# Mutations in a minibinder against a YokE-like PH domain-containing protein

Target, a YokE-like PH domain-containing protein: MGFLDSLNNKNKLGKYSLESDKVEIIKIKEILKEQEECLWFISASVFNRIWIVSVTNMRLILVRKKLNKELEIKNFFIDEISEVDVQKGALLSKLLLKMNDVNIEFSNVENLYLDKFLELLNTQINNKPKELSKRKAEKKCQKERIAQLKRDKVPYCPKCKSTSLTYQNKKLSIGRAVVGSFIGGENGAILGGLSSKKGYVKCLKCGHRWKI

Starting minibinder: GNPELELAIEVLEDLYVFVEDNENNLDDLRATVLNEFTDRAKQMSGEFSKLMKDLLERSKEIFKNNGYEESKRKLLKMLREAIDELKREKRRRQ

Folding the sequences together gives this model.
């Protein structure tokens, strides 16, 4: 796969090109922040869906296109990733991102693009002496934030501690219960206990769902 | 509705987009399609697990017997037919 791919890859950053007309790539470029740049692209299966994934100097940006052409976007900020574990397969590998107290599995990552993706991601995770001091301050700030949320009785996600929550009715949870069961096993059992009149809360940051 | 029926539709629609958007990368197409069906067959139960196993075996035959472009066309046709049948089943259960 060497020389022909090299000739065709002048503008490629891994699996995809910044010059691609794919709507996912166009959207990624559109949502980049000031001083943010895409470093590499892969595809991966996360939460039983297939995403285009970009590592930037700030975050992992995940975008997928639904059959109806709507885009779904997720972000995993690099300063919230503590470690990346790899399980290599013959052609496709799995990555386990350790984020605070939760783990996110990326599967079906092509080995061809994996090493550079990991190099760039680990460089961003381990960047700068100020990053360690910043992470310590953020951990202290997060502890103080959680204490304040508890004092003020503000609901937050039990998994990721985000307050970006939405109420969802039981019809939406039926599909999510099955997906949760197939992904992690635990979420399906929890959602299966909801009554027809009860709703549930969904975290918009991490997707976790629980009963009110 | 039926949560496994909804999941099956979503999984097949997601895979349809992946196959449709694949750009002349047979190794990625084959490995991802076969892995996804294998994983979904393990995750689902009953008739939906059987469906994923059937689609897995049909995919293997498609890749065995065809080049890249024909495999892609046959996969898209197979996925469209499965999606349409599941959507008809969804309407019947409503």
């Amino acid at each position: 796969m060497g020389f022909l791919d090299s000739l065709n890859n002048k503008n490629k950053l891994g699996k995809y090109s910044l010059e691609s007309d794919k709507v996912e790539i166009i959207k990624i470029k559109e949502i980049l922040k000031e001083q943010e740049e895409c470093l590499w692209f892969i595809s991966a299966s996360v939460f039983n869906r297939i995403w285009i994934v970009s590592v930037t100097n700030m975050r992992l940006i995940l975008v997928r296109k639904k059959l109806n052409k709507e885009l779904e976007i997720k972000n995993f900020f690099i300063d919230e990733i503590s470690e990346v574990d790899v399980q290599k397969g013959a052609l496709l590998s799995k990555l386990l991102l350790k984020m605070n107290d939760v783990n996110i599995e990326f599967s079906n990552v092509e080995n061809l693009y994996l090493d550079k993706f990991l190099e760039l991601l680990n460089t961003q995770i381990n960047n700068k002496p100020k990053e360690l001091s910043k992470r310590k301050a953020e951990k202290k700030c997060q502890k103080e934030r959680i204490a304040q949320l508890k004092r003020d009785k503000v609901p937050y996600c039990p998994k990721c501690k985000s307050t970006s929550l939405t109420y969802q009715n039981k019809k939406l949870s039926i599909g999510r219960a099955v997906v949760g069961s197939f992904i992690g096993g635990e979420n399906g059992a929890i959602l299966g206990g909801l009554s027809s009149k009860k709703g549930y809360v969904k975290c918009l940051k991490c997707g976790h769902r629980w009963k009110i | 509705g039926n949560p496994e029926l909804e999941l099956a539709i979503e999984v097949l629609e997601d895979l349809y987009v992946f196959v449709e958007d694949n750009e002349n990368n047979l190794d990625d197409l084959r490995a991802t399609v076969l892995n996804e069906f294998t994983d979904r067959a393990k995750q689902m139960s009953g008739e939906f697990s059987k469906l994923m196993k059937d689609l897995l075996e049909r995919s293997k035959e498609i890749f065995k017997n065809n080049g890249y472009e024909e495999s892609k066309r046959k996969l898209l046709k197979m996925l469209r037919e499965a999606i349409d049948e599941l959507k008809r089943e969804k309407r019947r259960r409503q």

All structures and binding outcomes here are computed, and none is measured in an experiment.

## Asp28Gln

Binder Asp28, on helix 2, forms a salt bridge with target Lys15 but also lies against the target's negatively charged Glu110. What does a neutral glutamine do here?

Prediction: The mutant is expected to bind far more tightly than the start and becomes the incumbent, the design on which further mutations build. Gln28 hydrogen-bonds to both target residues, and binder Thr32 now meets target Asn108. Relief of charge repulsion probably outweighs the lost salt bridge.

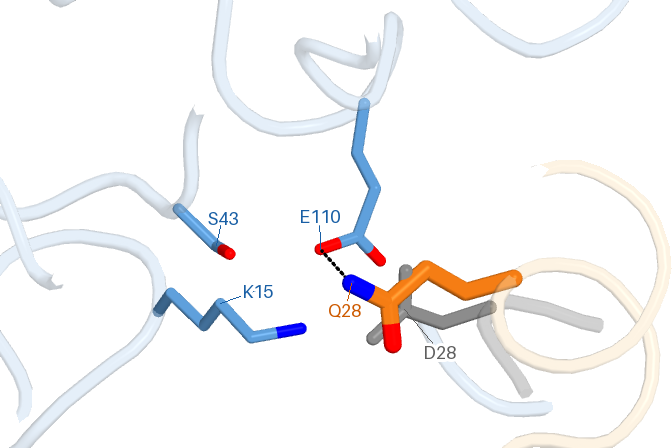
Asp28Gln, with the old side chain gray, the new one orange, and target Lys15, Ser43 and Glu110 blue. Only one of the repeated predictions is pictured each time, with dashes for its possible hydrogen bonds; some don't hold up in repeat predictions, and the text doesn't count them.

## Asn25Gln

Asn25, in a binder loop, hydrogen-bonds to target Glu110. What happens when its side chain grows by one carbon?

Prediction: The mutant scores far below the incumbent. Gln25 finds no lasting partner, and binder Gln28 loses its hydrogen bonds. The longer amide may fit this loop poorly, though the lost bonds need not be the cause.

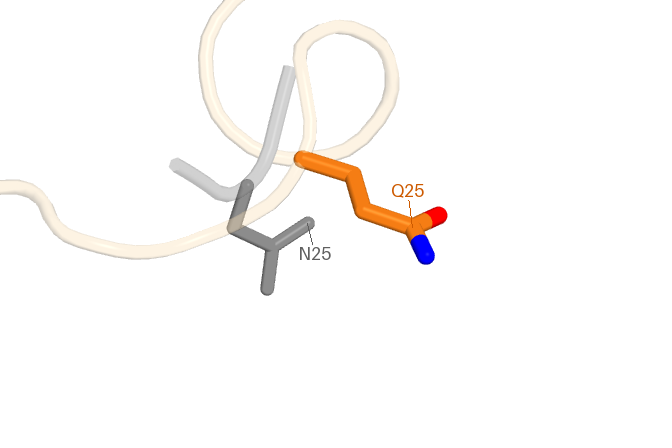
Asn25Gln, with the old binder overlaid on the new pose and no target residue near enough to draw.

## Glu10Tyr

On helix 1, binder Glu10 rests against target Arg49 in a salt bridge. How does tyrosine compare?

Prediction: Much weaker binding is expected. The binder docks differently, with Tyr10 hydrogen-bonding to target Ser43 and the Ala44 backbone while touching Ile50, Leu92, Asn108 and Glu110. Removing the acid from Arg49 may undermine the original arrangement.

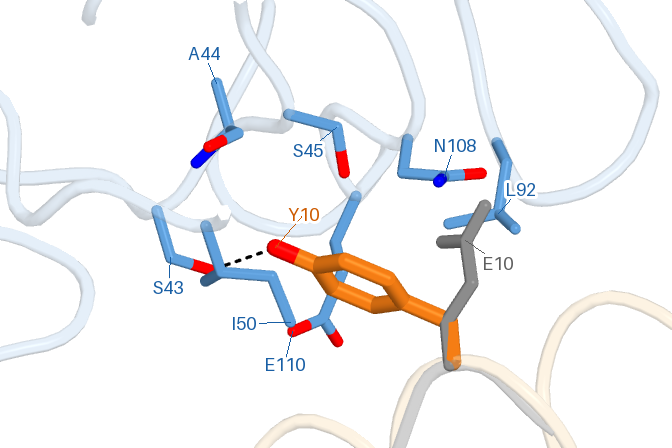
Glu10Tyr overlaid in the new pose, with target Ser43, Ala44, Ile50, Leu92, Asn108 and Glu110.

## Asp14Phe

Binder Asp14, on helix 1, touches target Arg49, hydrogen-bonds to the Ile50 backbone and pairs with Arg64. What follows from an aromatic ring here?

Prediction: The mutation is expected to hurt badly. No reliable pose emerges, plausibly because phenylalanine can supply neither the backbone hydrogen bond nor the salt bridge.

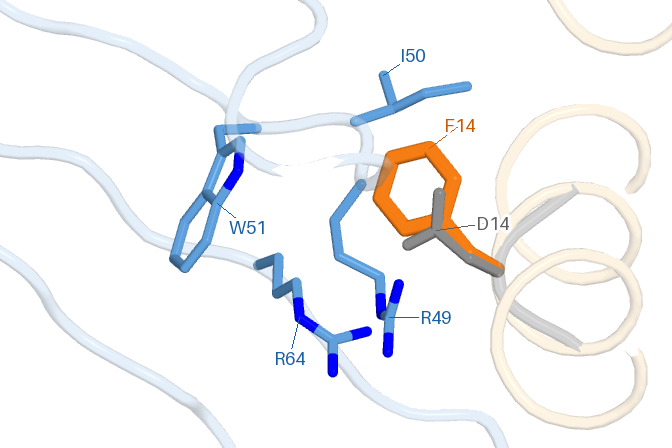
Asp14Phe placed on the earlier pose, with target Arg49, Ile50, Trp51 and Arg64.

## Asp14Glu

Glutamate has the same charge as binder Asp14 but a longer reach. How does it fare beside target Arg64 and the Ile50 backbone?

Prediction: It also scores far below the incumbent. Again the binder cannot be placed with confidence, which suggests that this site needs aspartate's short geometry as well as its charge.

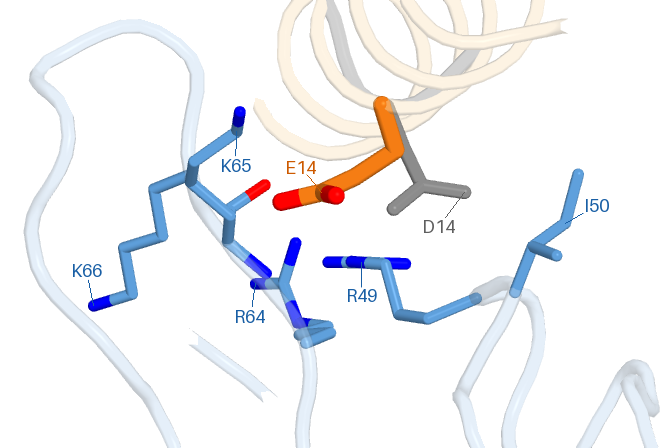
Asp14Glu placed on the earlier pose, with target Arg49, Ile50, Arg64, Lys65 and Lys66.

## Glu36Leu

Binder Glu36, on helix 2, hydrogen-bonds to target Ser45 and Asn108. What is the effect of a nonpolar leucine?

Prediction: It is expected to reduce affinity. Leu36 makes no persistent target contact, so it seems to give up the hydrogen bonds without adding any packing.

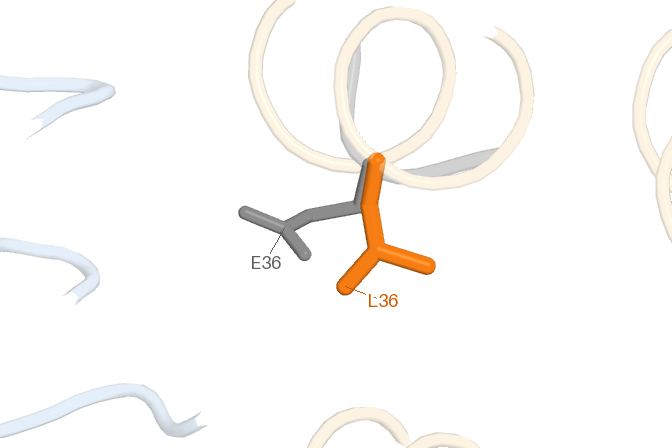
Glu36Leu overlaid in the new pose, with no target residue within drawing range.

## Phe18Leu

The ring of binder Phe18, on helix 1, lies against target Ile50. What does a smaller hydrophobic residue do?

Prediction: The mutant is predicted to bind far more weakly. Leu18 only grazes target Lys15, Ser43 and Ile50, and the pose shifts, rearranging the contacts along helix 1. The ring's bulk probably helps seat that helix.

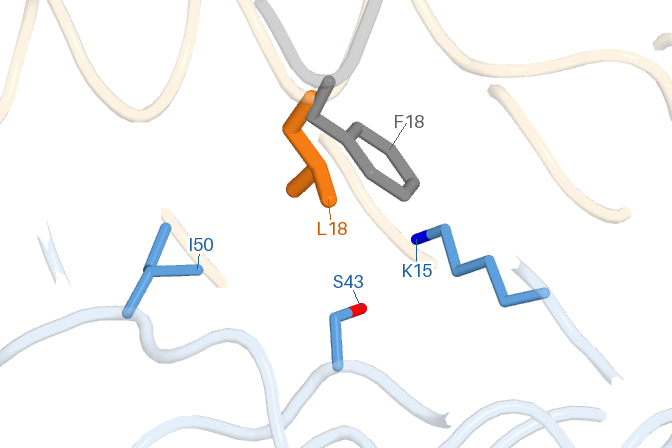
Phe18Leu overlaid in the new pose, with target Lys15, Ser43 and Ile50.

## Gln28Lys

Binder Gln28 hydrogen-bonds to target Lys15 and Glu110. How does a positive charge fare between them?

Prediction: A large loss of affinity is expected, and no dependable pose is found. Lysine could attract Glu110 but may be repelled by Lys15, so either charge here faces a like-charged neighbor.

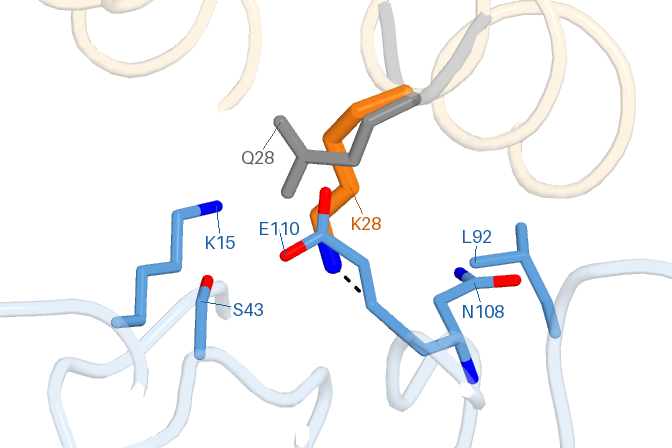
Gln28Lys, with target Lys15, Ser43, Leu92, Asn108 and Glu110.

## Asn35Thr

On helix 2, binder Asn35 hydrogen-bonds to target Asn108. What changes with threonine, which is also polar?

Prediction: The mutation is expected to hurt greatly. Thr35 touches Asn108 without the hydrogen bond, perhaps because its hydroxyl cannot reach as far as the amide.

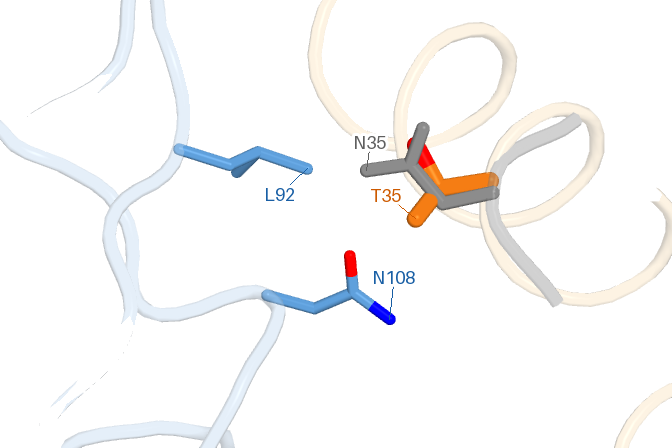
Asn35Thr, with target Leu92 and Asn108.

## Leu15Phe

Binder Leu15, on helix 1, only brushes target Ile50. What comes of a larger hydrophobic side chain?

Prediction: The mutant scores far below the incumbent. Phe15 does press against Ile50, but contacts elsewhere are reshuffled: binder Gln28 loses its bond to target Lys15, and binder Thr32 leaves target Asn108. Accommodating the ring may disturb the wider fit.

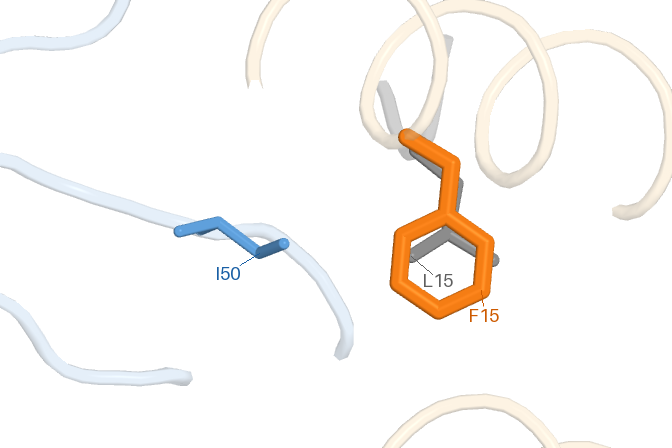
Leu15Phe beside target Ile50.

## Thr32Val

Binder Thr32, on helix 2, sits against target Asn108. What happens when valine replaces its hydroxyl with a methyl group?

Prediction: Weaker binding is expected. Val32 still touches Asn108, so the contacts do not explain the loss, although a hydroxyl may suit that polar neighbor better.

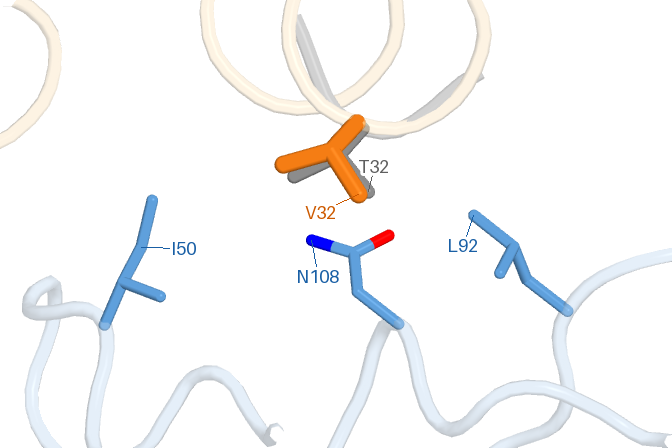
Thr32Val, with target Ile50, Leu92 and Asn108.

## Asp27Pro

Binder Asp27, near the start of helix 2, makes only glancing contact with target Leu91. What does proline do here?

Prediction: It is expected to help, and the mutant becomes the incumbent, carrying Gln28 with it. Pro27 is just as marginal against Leu91, so the contacts offer no explanation. Proline is often tolerated in a helix's first turn and may steady the backbone there.

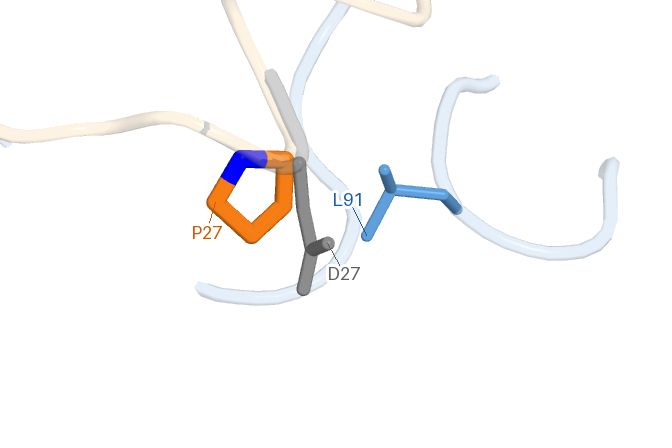
Asp27Pro beside target Leu91.

## Leu15Trp

Binder Leu15 still lies at the edge of contact with target Ile50. How does tryptophan fare in its place?

Prediction: The mutant is predicted to bind much more weakly. Trp15 meets Ile50, while binder Gln28 loses its hydrogen bonds. As with phenylalanine, the likely problem is too much bulk.

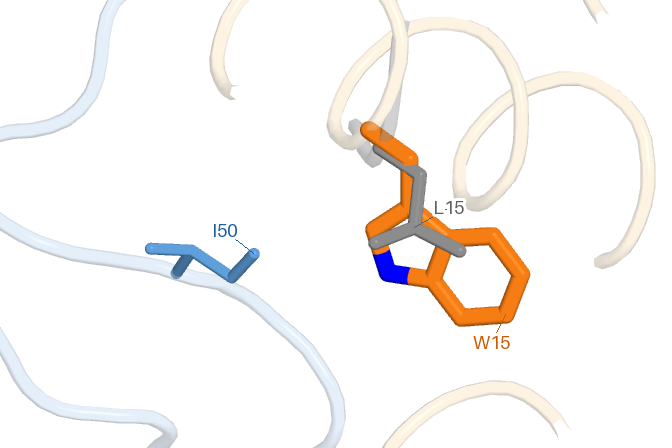
Leu15Trp beside target Ile50.

## Asn24Asp

Asn24, in the binder's loop, has no regular partner on the target. Does making it acidic matter?

Prediction: It is expected to reduce affinity sharply. Asp24 has no regular partner either, so direct contacts cannot account for this. Longer-range repulsion from target Glu110 is one possibility.

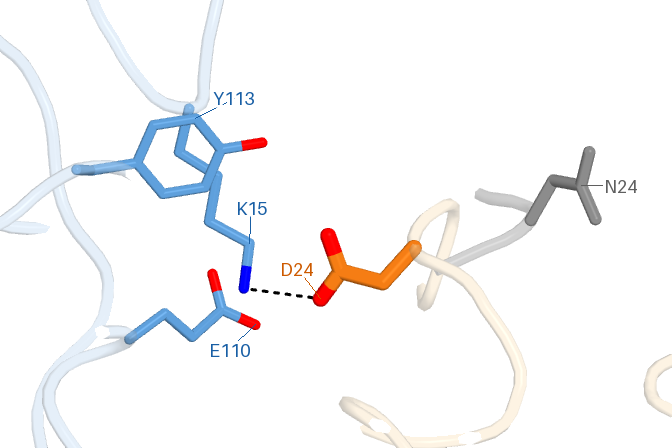
Asn24Asp overlaid in the new pose, with target Lys15, Glu110 and Tyr113.

## Gln28Val

Binder Gln28 lies against target Glu110 and hydrogen-bonds to it and to Lys15. What is the effect of an uncharged, nonpolar valine?

Prediction: The mutant scores about level with the incumbent, which keeps Gln28. Val28 touches Glu110 without hydrogen bonds, and binder Asn25 loses its bond to Glu110 too. Neutrality at position 28 therefore appears to matter more than these bonds, and their loss alone probably does not explain Asn25Gln or Leu15Trp.

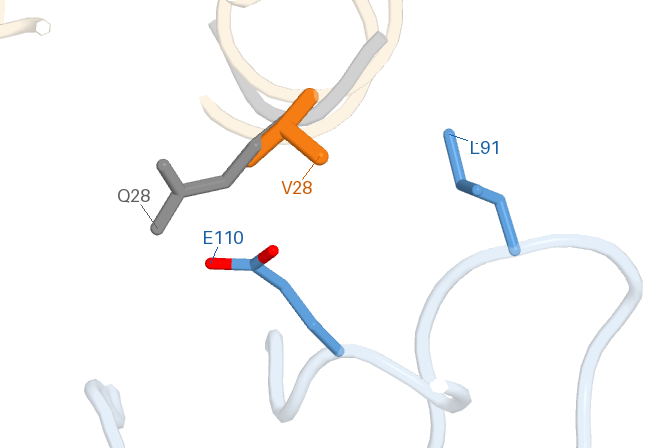
Gln28Val overlaid in the new pose, with target Leu91 and Glu110.

## Glu36Trp

What happens when binder Glu36, the hydrogen-bond partner of target Ser45 and Asn108, becomes tryptophan?

Prediction: Far weaker binding is expected. Trp36 lies against target Asn48, Arg49 and Ile50. Binder Asp14 gains a salt bridge to Arg49 but loses its bond to the Ile50 backbone. Together with Glu36Leu, this suggests that position 36 needs its polar interactions, and that bulk adds further disruption.

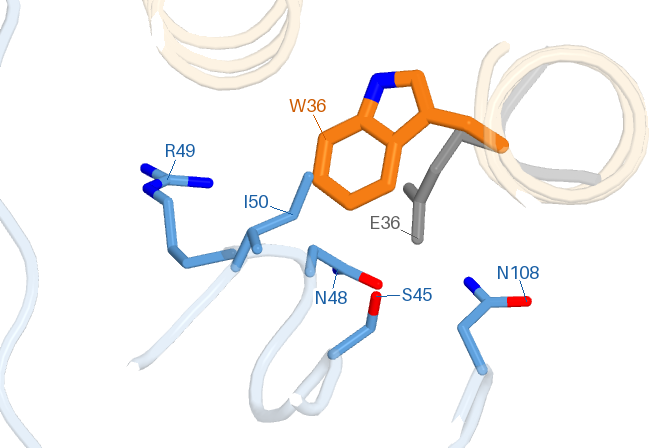
Glu36Trp, with target Ser45, Asn48, Arg49, Ile50 and Asn108.

## Leu7Glu

Binder Leu7, on helix 1, skims target Asn48 and Arg49. What does an acid do here?

Prediction: It is expected to enhance affinity, and the mutant becomes the incumbent. Glu7 takes over the salt bridge to Arg49 from binder Glu10, and binder Gln43 gains a hydrogen bond to target Asn48. Position 7 may offer a better approach to the arginine.

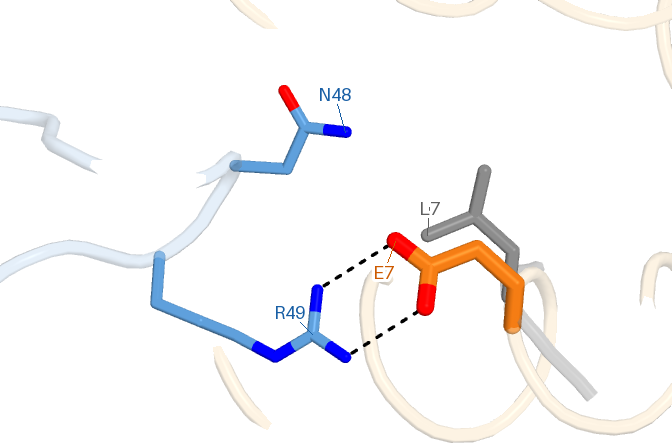
Leu7Glu, with target Asn48 and Arg49.

## Asp28Gln, Asp27Pro and Leu7Glu together

The best design of the series carries these mutations and is predicted to bind far more tightly than the start.

Its sequence: GNPELEEAIEVLEDLYVFVEDNENNLPQLRATVLNEFTDRAKQMSGEFSKLMKDLLERSKEIFKNNGYEESKRKLLKMLREAIDELKREKRRRQ

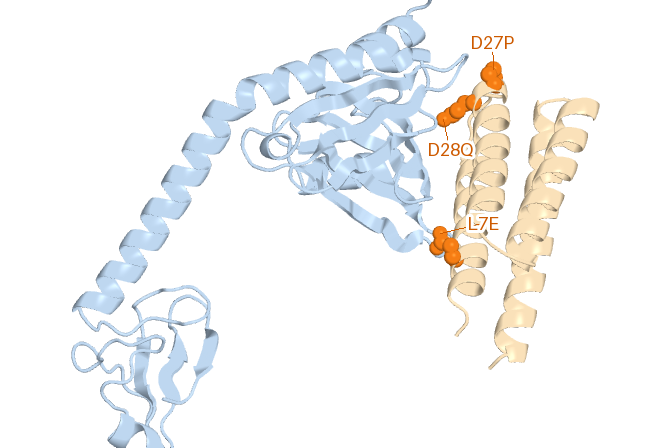
The final complex, with the target pale blue, the binder pale orange and the side chains that differ from the start as orange spheres.

On binder helix 1, the predictions favor acids facing the target's arginines: glutamate at 7 for Arg49, and specifically aspartate at 14 for Arg64 and the Ile50 backbone. They also favor phenylalanine at 18 against Ile50. Binder Glu13, Tyr16 and Val17 cover target Leu67, and binder Asp21 pairs with target Lys65, though no mutant tests these positions.

On helix 2, they favor polar side chains: Thr32, Asn35 and Glu36 around target Asn108, with Glu36 also reaching target Ser45. Position 28 does best uncharged beside target Lys15 and Glu110, and proline is preferred to aspartate at 27.

In the binder's loop, the predictions favor keeping asparagine at 24 and 25. They argue against aromatic residues at 10, 14 and 15 and hydrophobic ones at 36, even where these add contact with the target.